Mutating a minibinder against a bacterial DinB-like protein

The target is a DinB-like domain-containing protein from bacteria.

Target sequence: MESLFRAWKTSRMAYLKFFENYSLEQLNRIPDGFSNNLIWNIGHIIATQHKLIYIGSEVEGHIPEKIFNSYQSGTKPSAAVSQQEADLLKRLLLEQIEPTIRDFNNKKFVTYQQRTTGTGFHLTSITDAFEWNNFHEGLHLGYMMSIRKFIATKIPR

Starting binder sequence: DESDEEERARFMQALLAFDDSDDDGSDNEFTRFVRRSRRKMERNGFTPESFARFLTELFERFDL

Modelled complex:
């Protein structure tokens, strides 16, 4: 489990760099050929982590219901994300890690609702959920690296 | 540039390698879609545009 948690923290640090490197306008931009934007992908991996770890275990999680509903699977950007919501997403990126690890160490994840992902990965335990979550965050990071090729250059320091 | 194109190709190979770890011996719809898409891009190029189309379709089709 320690290596999975270390990889998860590394993933979230990579996501945070998009807030450092792009303006809110750039984060909201939907380039031609895409159906979403950088900031939606950031919200989406937060929503999906909640779905995989907390909803799948039937344990109450640590994100606002509004954030889950706005960014879960099947959603897309409808209005530009405000600076206030962007700041919340930035905080949530890292603030989920330690409470989630604590909940794991305190054995709060007793059962798991067995499911198969759209890609055929079988989730039968909380460990499977953490493994899939890391893979899913890697996939969306790759997608964001593709999106950024079609927006303006990074904001100069 | 050429290194970015190689990186996109490696991403697709990683998708195929990860999915094969499930090891029930059968081809699934995800694996078939990725292989088909890679073959198309090997012919037409791993351009930013073709890769963006691939990722957008992949994520929609497989509920990612």
């Amino acid at each position: 489990m320690e290596s999975l948690f270390r990889a998860w923290k590394t993933s979230r640090m990579a996501y945070l760099k998009f807030f450092e490197n792009y303006s809110l306008e750039q984060l909201n931009r939907i380039p031609d050929g895409f159906s979403n934007n950088l900031i939606w992908n950031i919200g989406h991996i937060i929503a999906t982590q909640h779905k995989l770890i907390y909803i799948g275990s039937e344990v109450e999680g640590h994100i606002p219901e509004k954030i889950f509903n706005s960014y879960q699977s099947g959603t897309k950007p409808s209005a530009a994300v405000s600076q206030q919501e962007a700041d919340l997403l930035k905080r949530l990126l890292l603030e989920q890690i330690e409470p989630t690890i604590r909940d794991f160490n305190n054995k709060k994840f007793v059962t798991y609702q067995q499911r198969t992902t759209g890609t055929g990965f079988h989730l039968t335990s909380i460990t499977d959920a953490f493994e899939w979550n890391n893979f899913h965050e890697g996939l969306h990071l790759g997608y964001m690296m593709s999106i950024r090729k079609f927006i303006a250059t990074k904001i100069p320091r | 540039d050429e290194s970015d194109e190689e990186e996109r190709a490696r991403f697709m190979q990683a998708l195929l390698a990860f999915d094969d770890s499930d090891d029930d011996g059968s081809d699934n719809e995800f694996t078939r879609f990725v292989r088909r898409s890679r073959r198309k891009m090997e012919r037409n190029g791993f351009t930013p545009e073709s890769f963006a189309r691939f990722l957008t379709e992949l994520f929609e089709r497989f509920d990612l």

All structures and binding changes described here are computed predictions, and none has been checked by experiment.

Problem: Is a binder with L15V, D24S and F59K something I'd regret ordering?

Solution: Probably; predicted binding gets worse. In the starting binder, Leu15 rests on target Leu139, Phe59 lies against target Leu139, His140 and Tyr143, and Asp24 has no lasting partner. The variant cannot be placed reliably. A charge replacing the Phe59 ring is a plausible cause, but the mutations are not separated here.

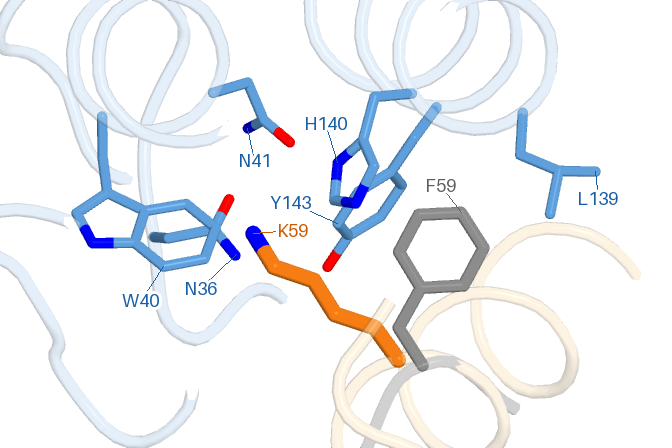
F59K is overlaid on the earlier pose near target Leu139, His140 and Tyr143, with the old side chain gray, the new one orange and target residues blue. The close-ups each come from a single predicted structure, whose polar contacts are dashed; a bond that most other predictions lack is treated as absent in the text.

Problem: Choose one label for F18Y, E49K and F62R together: beneficial, detrimental, or neutral.

Solution: Detrimental, by prediction. Originally, binder Phe18 meets target Trp132 and Phe135, binder Glu49 meets target Phe150, and binder Phe62 meets target Gly118. The new contacts are uncertain, though making two aromatic positions more polar may weaken their packing. The starting design remains the current lead.

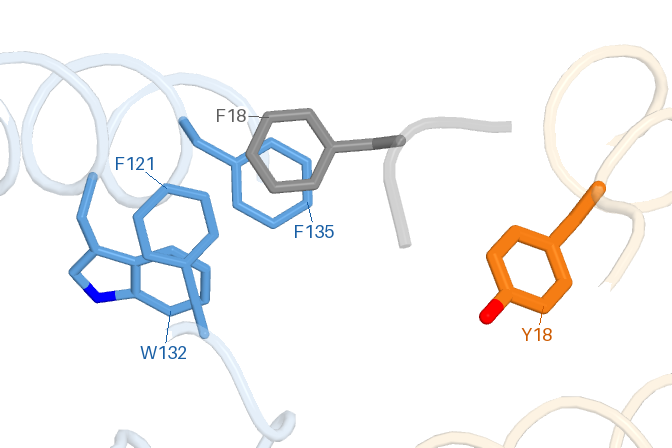
F18Y is overlaid on the earlier pose beside target Phe121, Trp132 and Phe135.

Problem: Could you let me know whether D22N, L55M and T56R are likely to hurt the interaction?

Solution: No, they are predicted to help, and this variant becomes the current lead. In the binder's loop, Asp22 only grazes target Gly120 and His122, whereas Asn22 settles against target Phe121. In helix 3, Met55 keeps leucine's contact with target Tyr143 and adds Gly142. Binder Arg56 trades threonine's hydrogen bond to target Tyr143 for one to the Gly33 backbone, and lies along Gly33 and Phe34.

Elsewhere, binder Glu7, Phe30 and Pro48 gain contacts with target Met145, Phe135 and Lys149, respectively. Longer side chains may widen the interface, but no single mutation can be credited.

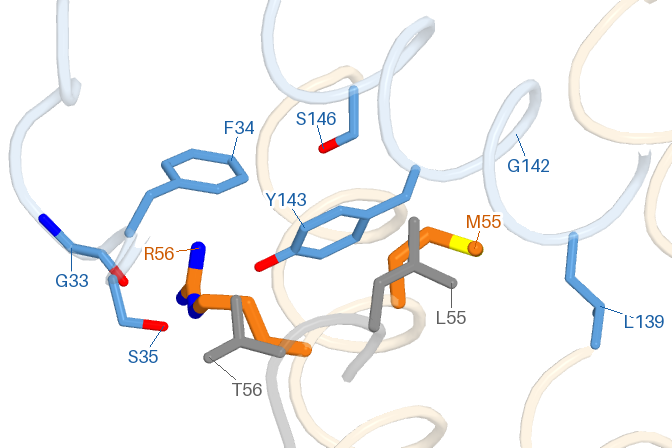
T56R and L55M are shown with target Gly33, Phe34, Gly142 and Tyr143.

Problem: Would I regret ordering F62V, binding-wise?

Solution: Probably; modelled binding is weaker. Phe62, in the binder's tail, leans on target Gly118, and with valine no dependable pose emerges. A short, branched side chain may fail to cover the backbone exposed at that glycine.

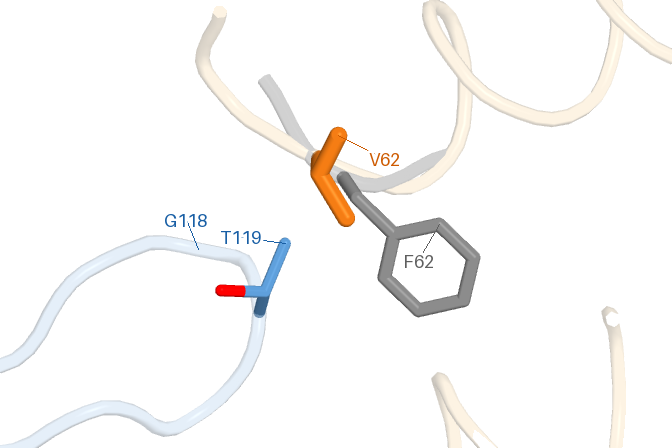
F62V is shown beside target Gly118 and Thr119.

Problem: Is F11L with F30N beneficial, detrimental, or neutral?

Solution: Strongly detrimental, as computed. Phe11 in binder helix 1 covers target Leu139 and Gly142, while Phe30 in helix 2 touches target Thr119 and Phe135. The variant's placement is unresolved. Losing both rings probably removes useful nonpolar surface, although either loss could dominate.

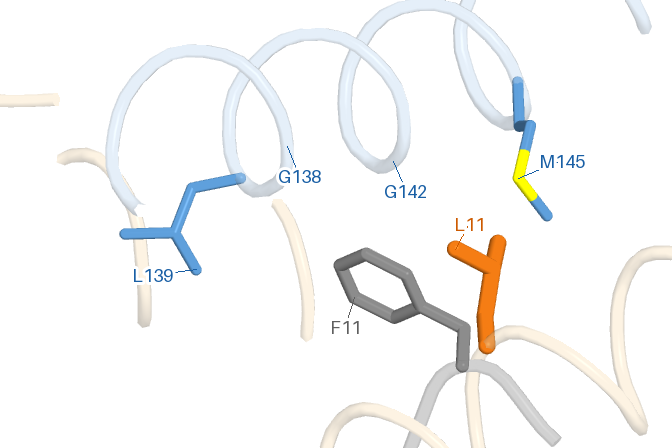
F11L is overlaid on the earlier pose near target Leu139 and Gly142.

Problem: Could you tell me whether L15V alone is likely to hurt?

Solution: No, it is expected to help, and it joins the current lead. Leucine and valine at this helix 1 position both touch target Phe135 and Leu139, so the contacts do not explain the gain. The result suggests that L15V is not what sets back the first variant.

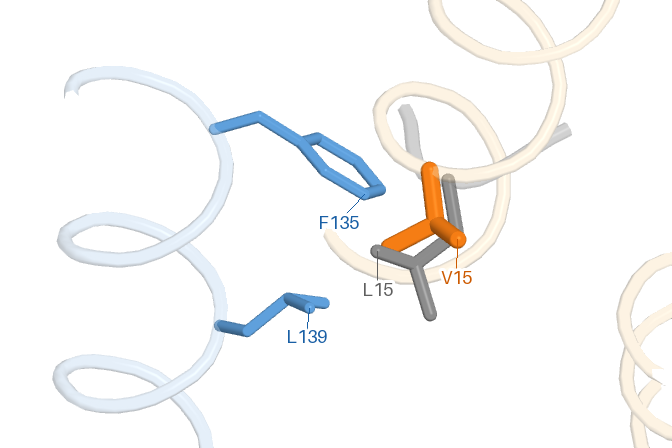
L15V is shown against target Phe135 and Leu139.

Problem: Is P48F something I'd regret ordering?

Solution: Probably; predicted binding gets much worse. Pro48 in binder helix 3 touches target Lys149 and Phe150. Phenylalanine keeps both and reaches Ser146, and binder Asn28 gains a hydrogen bond to the target's Thr119 backbone. However, binder Phe51 loses target Ser146 and binder Ala52 loses target Phe150, suggesting that the bulky ring displaces its neighbours.

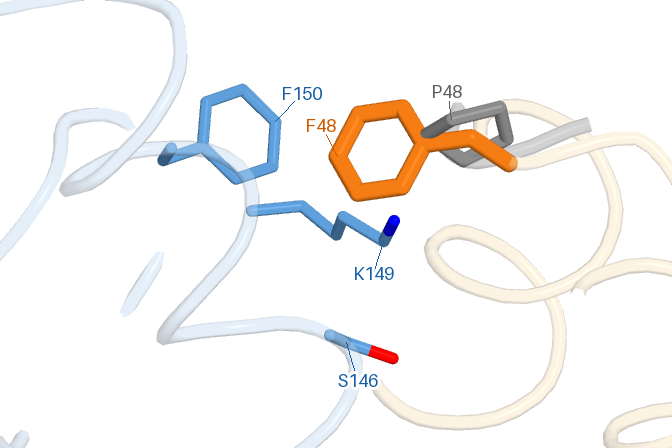
P48F is shown with target Ser146, Lys149 and Phe150.

Problem: Choose one label for F11L, R56P and L64V together: beneficial, detrimental, or neutral.

Solution: Detrimental, with a large predicted loss. In the current lead, Phe11 covers target Leu139 and Gly142, and Arg56 bonds to the target's Gly33 backbone. The binder's last residue, Leu64, nestles against target Thr119, Trp132 and Leu139 while its backbone hydrogen-bonds to His44 and His140. The variant has no trustworthy pose. Proline may distort helix 3, and the smaller side chains may leave gaps.

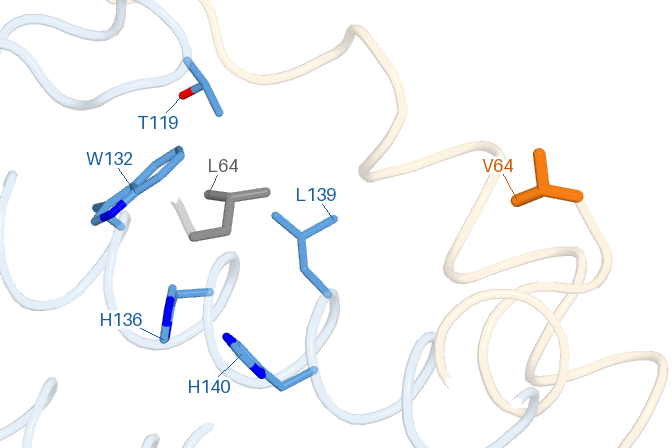
L64V is overlaid on the earlier pose among target Thr119, Trp132, Leu139 and His140.

Problem: Are R8L, F59L and F62M likely to hurt the interaction?

Solution: Yes, the prediction is that they hurt it badly. Beforehand, binder Arg8 only brushes target Met145 and Lys149, and binder Phe62 now only brushes target Gly118 and Thr119. Binder Phe59 sits against target Leu139, His140 and Tyr143, so its loss is the likeliest explanation, though no reliable structure of the variant supports this.

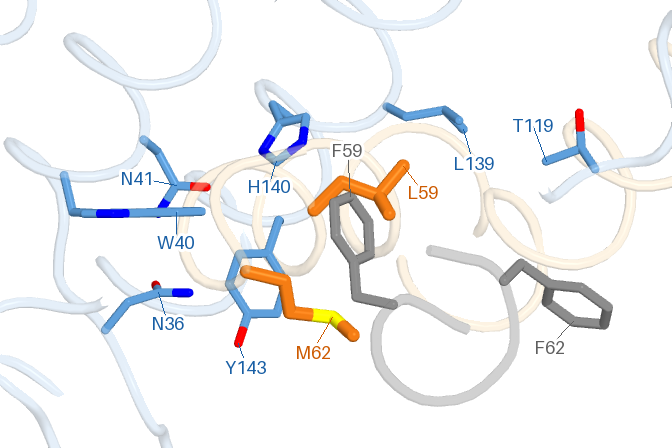
F59L and F62M are overlaid on the earlier pose near target Thr119, Leu139, His140 and Tyr143.

Problem: Would I regret ordering N28T with E49M?

Solution: Probably; computed binding declines. Binder loop residue 28 skims target Thr119 before and after, and Met49 in helix 3 rests on target Phe150 as glutamate does. These contacts offer no explanation.

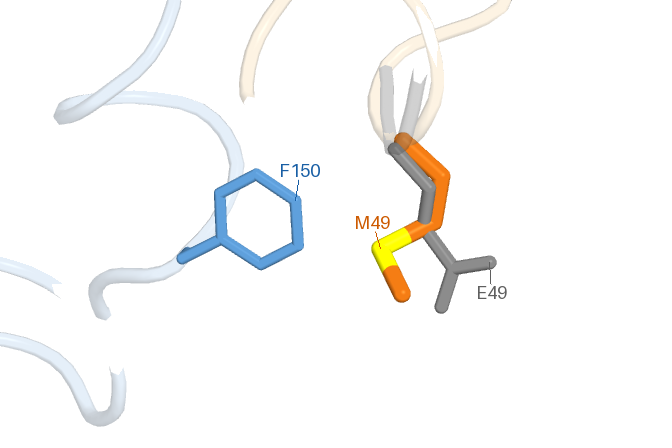
E49M is shown beside target Phe150.

Problem: Which label fits F18Y with F62S: beneficial, detrimental, or neutral?

Solution: Detrimental, and heavily so in the prediction. Binder Phe18 sits among target Phe121, Trp132 and Phe135, while binder Phe62 lightly touches target Gly118 and Thr119. Where the new side chains lie is unclear. Tyrosine's hydroxyl may suit that aromatic cluster poorly, but both F18Y variants also replace Phe62, where a lone mutation is already unfavorable.

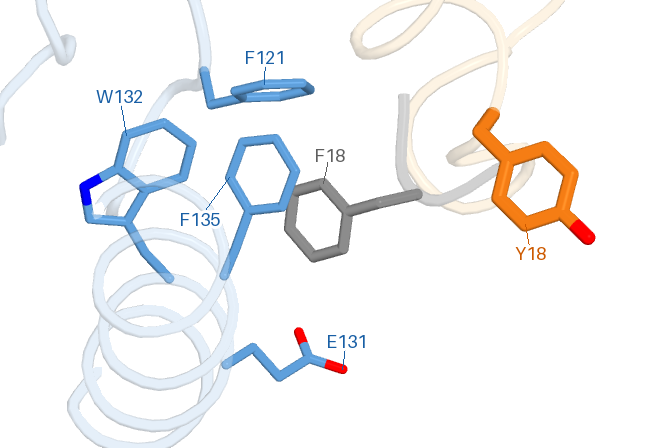
F18Y is overlaid on the earlier pose near target Phe121, Glu131, Trp132 and Phe135.

Problem: Could you let me know whether E49S with F51R is likely to hurt?

Solution: Yes, expected binding falls sharply. In binder helix 3, Glu49 lies on target Phe150 and Phe51 on target Ser146. The variant finds no convincing position. Arginine may bring charge into a closely packed spot, and serine may be too short to reach the target's ring.

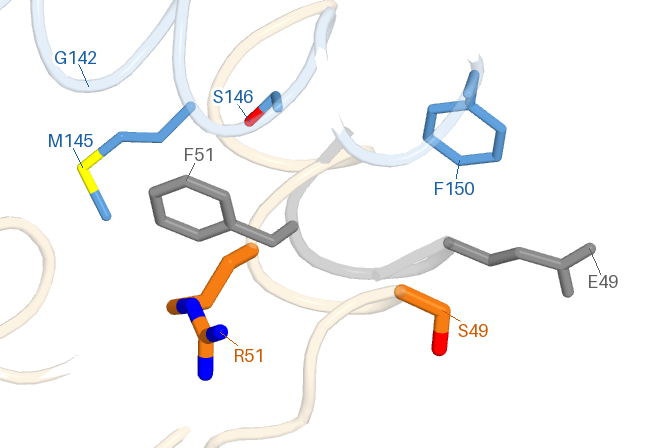
F51R and E49S are shown with target Gly142, Met145, Ser146 and Phe150.

Problem: Is P48D something I'd regret ordering?

Solution: No, it improves predicted binding and enters the current lead. Like proline, Asp48 touches target Lys149 and Phe150. A small acidic side chain may complement the lysine without crowding helix 3, although no salt bridge appears between them. Binder Arg8 comes close to that same positive charge. Binder Asn28 gains a hydrogen bond to the target's Thr119 backbone, but it also does so with P48F, so that bond is no guarantee of a gain.

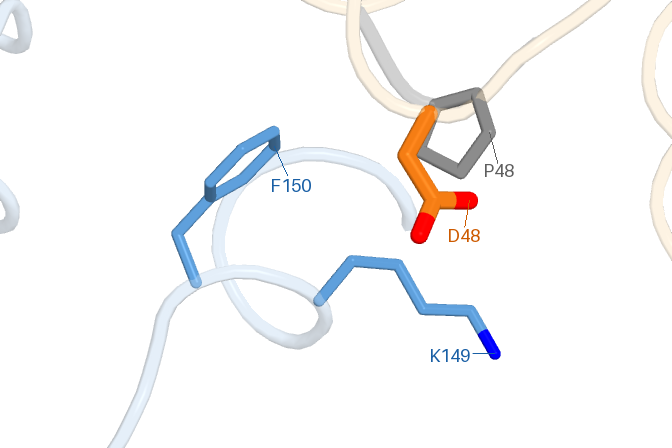
P48D is shown beside target Lys149 and Phe150.

Problem: Choose one label for F59K alone: beneficial, detrimental, or neutral.

Solution: Detrimental, by a wide computed margin. Lysine keeps the ring's contacts with target His140 and Tyr143 but swaps Leu139 for Trp40. Binder Phe62 regains target Gly118, yet hydrogen bonds vanish between binder Asn28 and target Thr119, and between binder Leu64 and target His44. With the earlier F59K and F59L variants, this suggests that the site prefers a broad, uncharged ring.

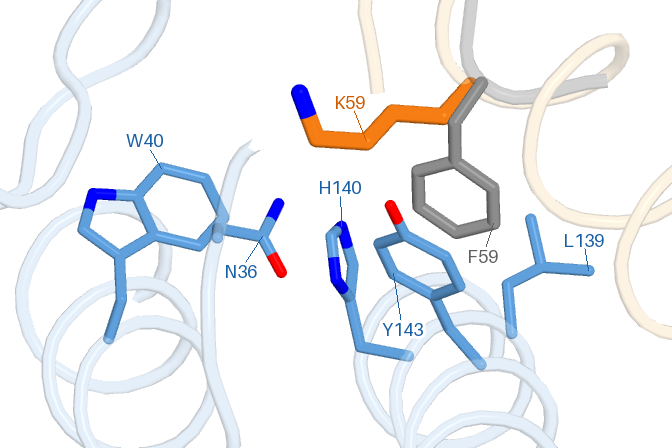
F59K is shown among target Trp40, Leu139, His140 and Tyr143.

Problem: Could you tell me whether D19I with D23P is likely to hurt?

Solution: No, the pair is predicted to help and is carried forward. Neither binder aspartate has a stable target partner. Ile19 in helix 1 just reaches target Phe121, and Pro23 in the loop makes no lasting contact. Binder Asp24, however, now lies against target Phe121 and His122 and hydrogen-bonds to the His122 backbone, while binder Phe18 loses target Glu131. The pair may act indirectly by shaping the loop.

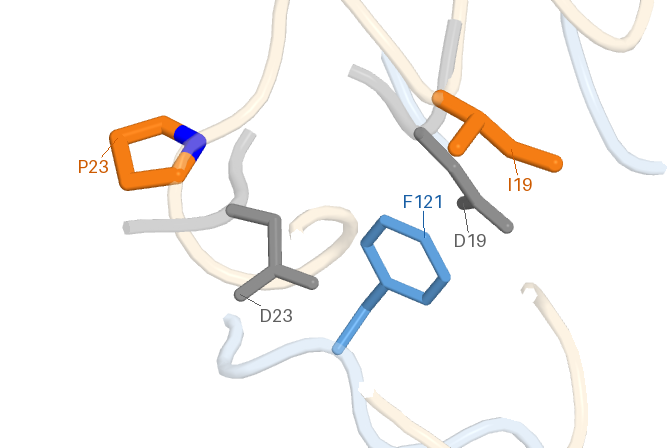
D19I and D23P are shown near target Phe121.

Problem: Would I regret ordering E7R, binding-wise?

Solution: Not really; predicted binding is about the same, and the current lead keeps Glu7. Both side chains reach from helix 1 to target Met145, but a salt bridge with target Arg148 gives way to neighbouring positive charges. That salt bridge apparently contributes little.

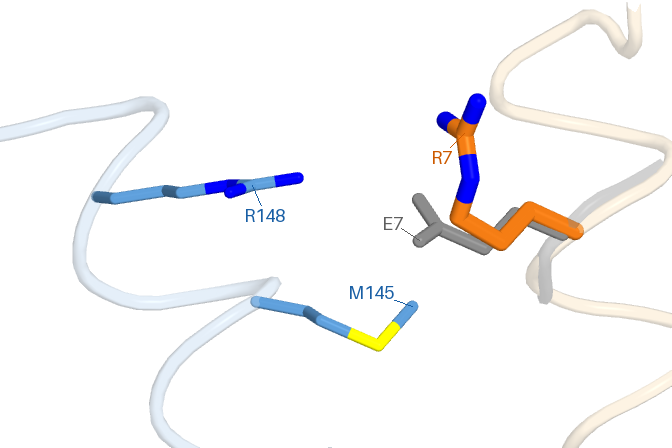
E7R is shown with target Met145 and Arg148.

The best design carries L15V, D19I, D22N, D23P, P48D, L55M and T56R, and is predicted to bind far better than the start, with a confidently modelled interface.

Final binder sequence: DESDEEERARFMQAVLAFIDSNPDGSDNEFTRFVRRSRRKMERNGFTDESFARFMRELFERFDL

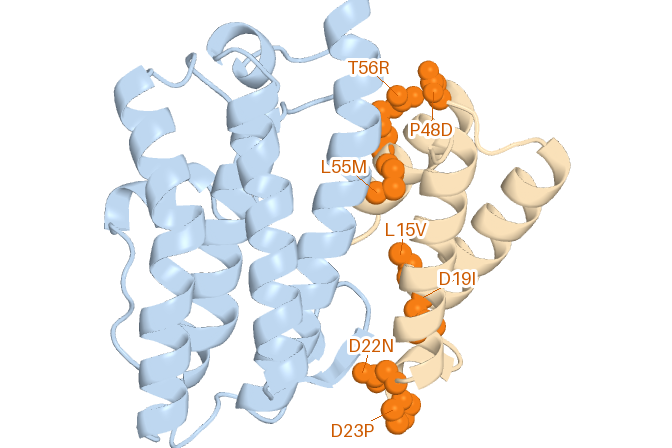
The whole final complex shows the target in pale blue, the binder in pale orange and the side chains that differ from the start as orange spheres.

The predictions favor a nonpolar binder face over target Trp132, Phe135, Leu139, Gly142 and Tyr143. On the binder, that means phenylalanine at 59, compact valine at 15 and a retained Phe62. Phe11, Phe18, Phe30, Phe51, Met55 and Leu64, whose backbone bonds to target histidines, complete that face, though their support comes from combined mutations.

Around the edges, the predictions favor binder Asp48 beside target Lys149, binder Arg56 reaching the target's Gly33 backbone, and a loop that brings binder Asn22 and Asp24 against target Phe121. Binder position 7 tolerates either glutamate or arginine, whereas every variant replacing Glu49 fares worse. They disfavor a bulky ring at 48 and trading the binder's interface phenylalanines for smaller, polar or charged side chains.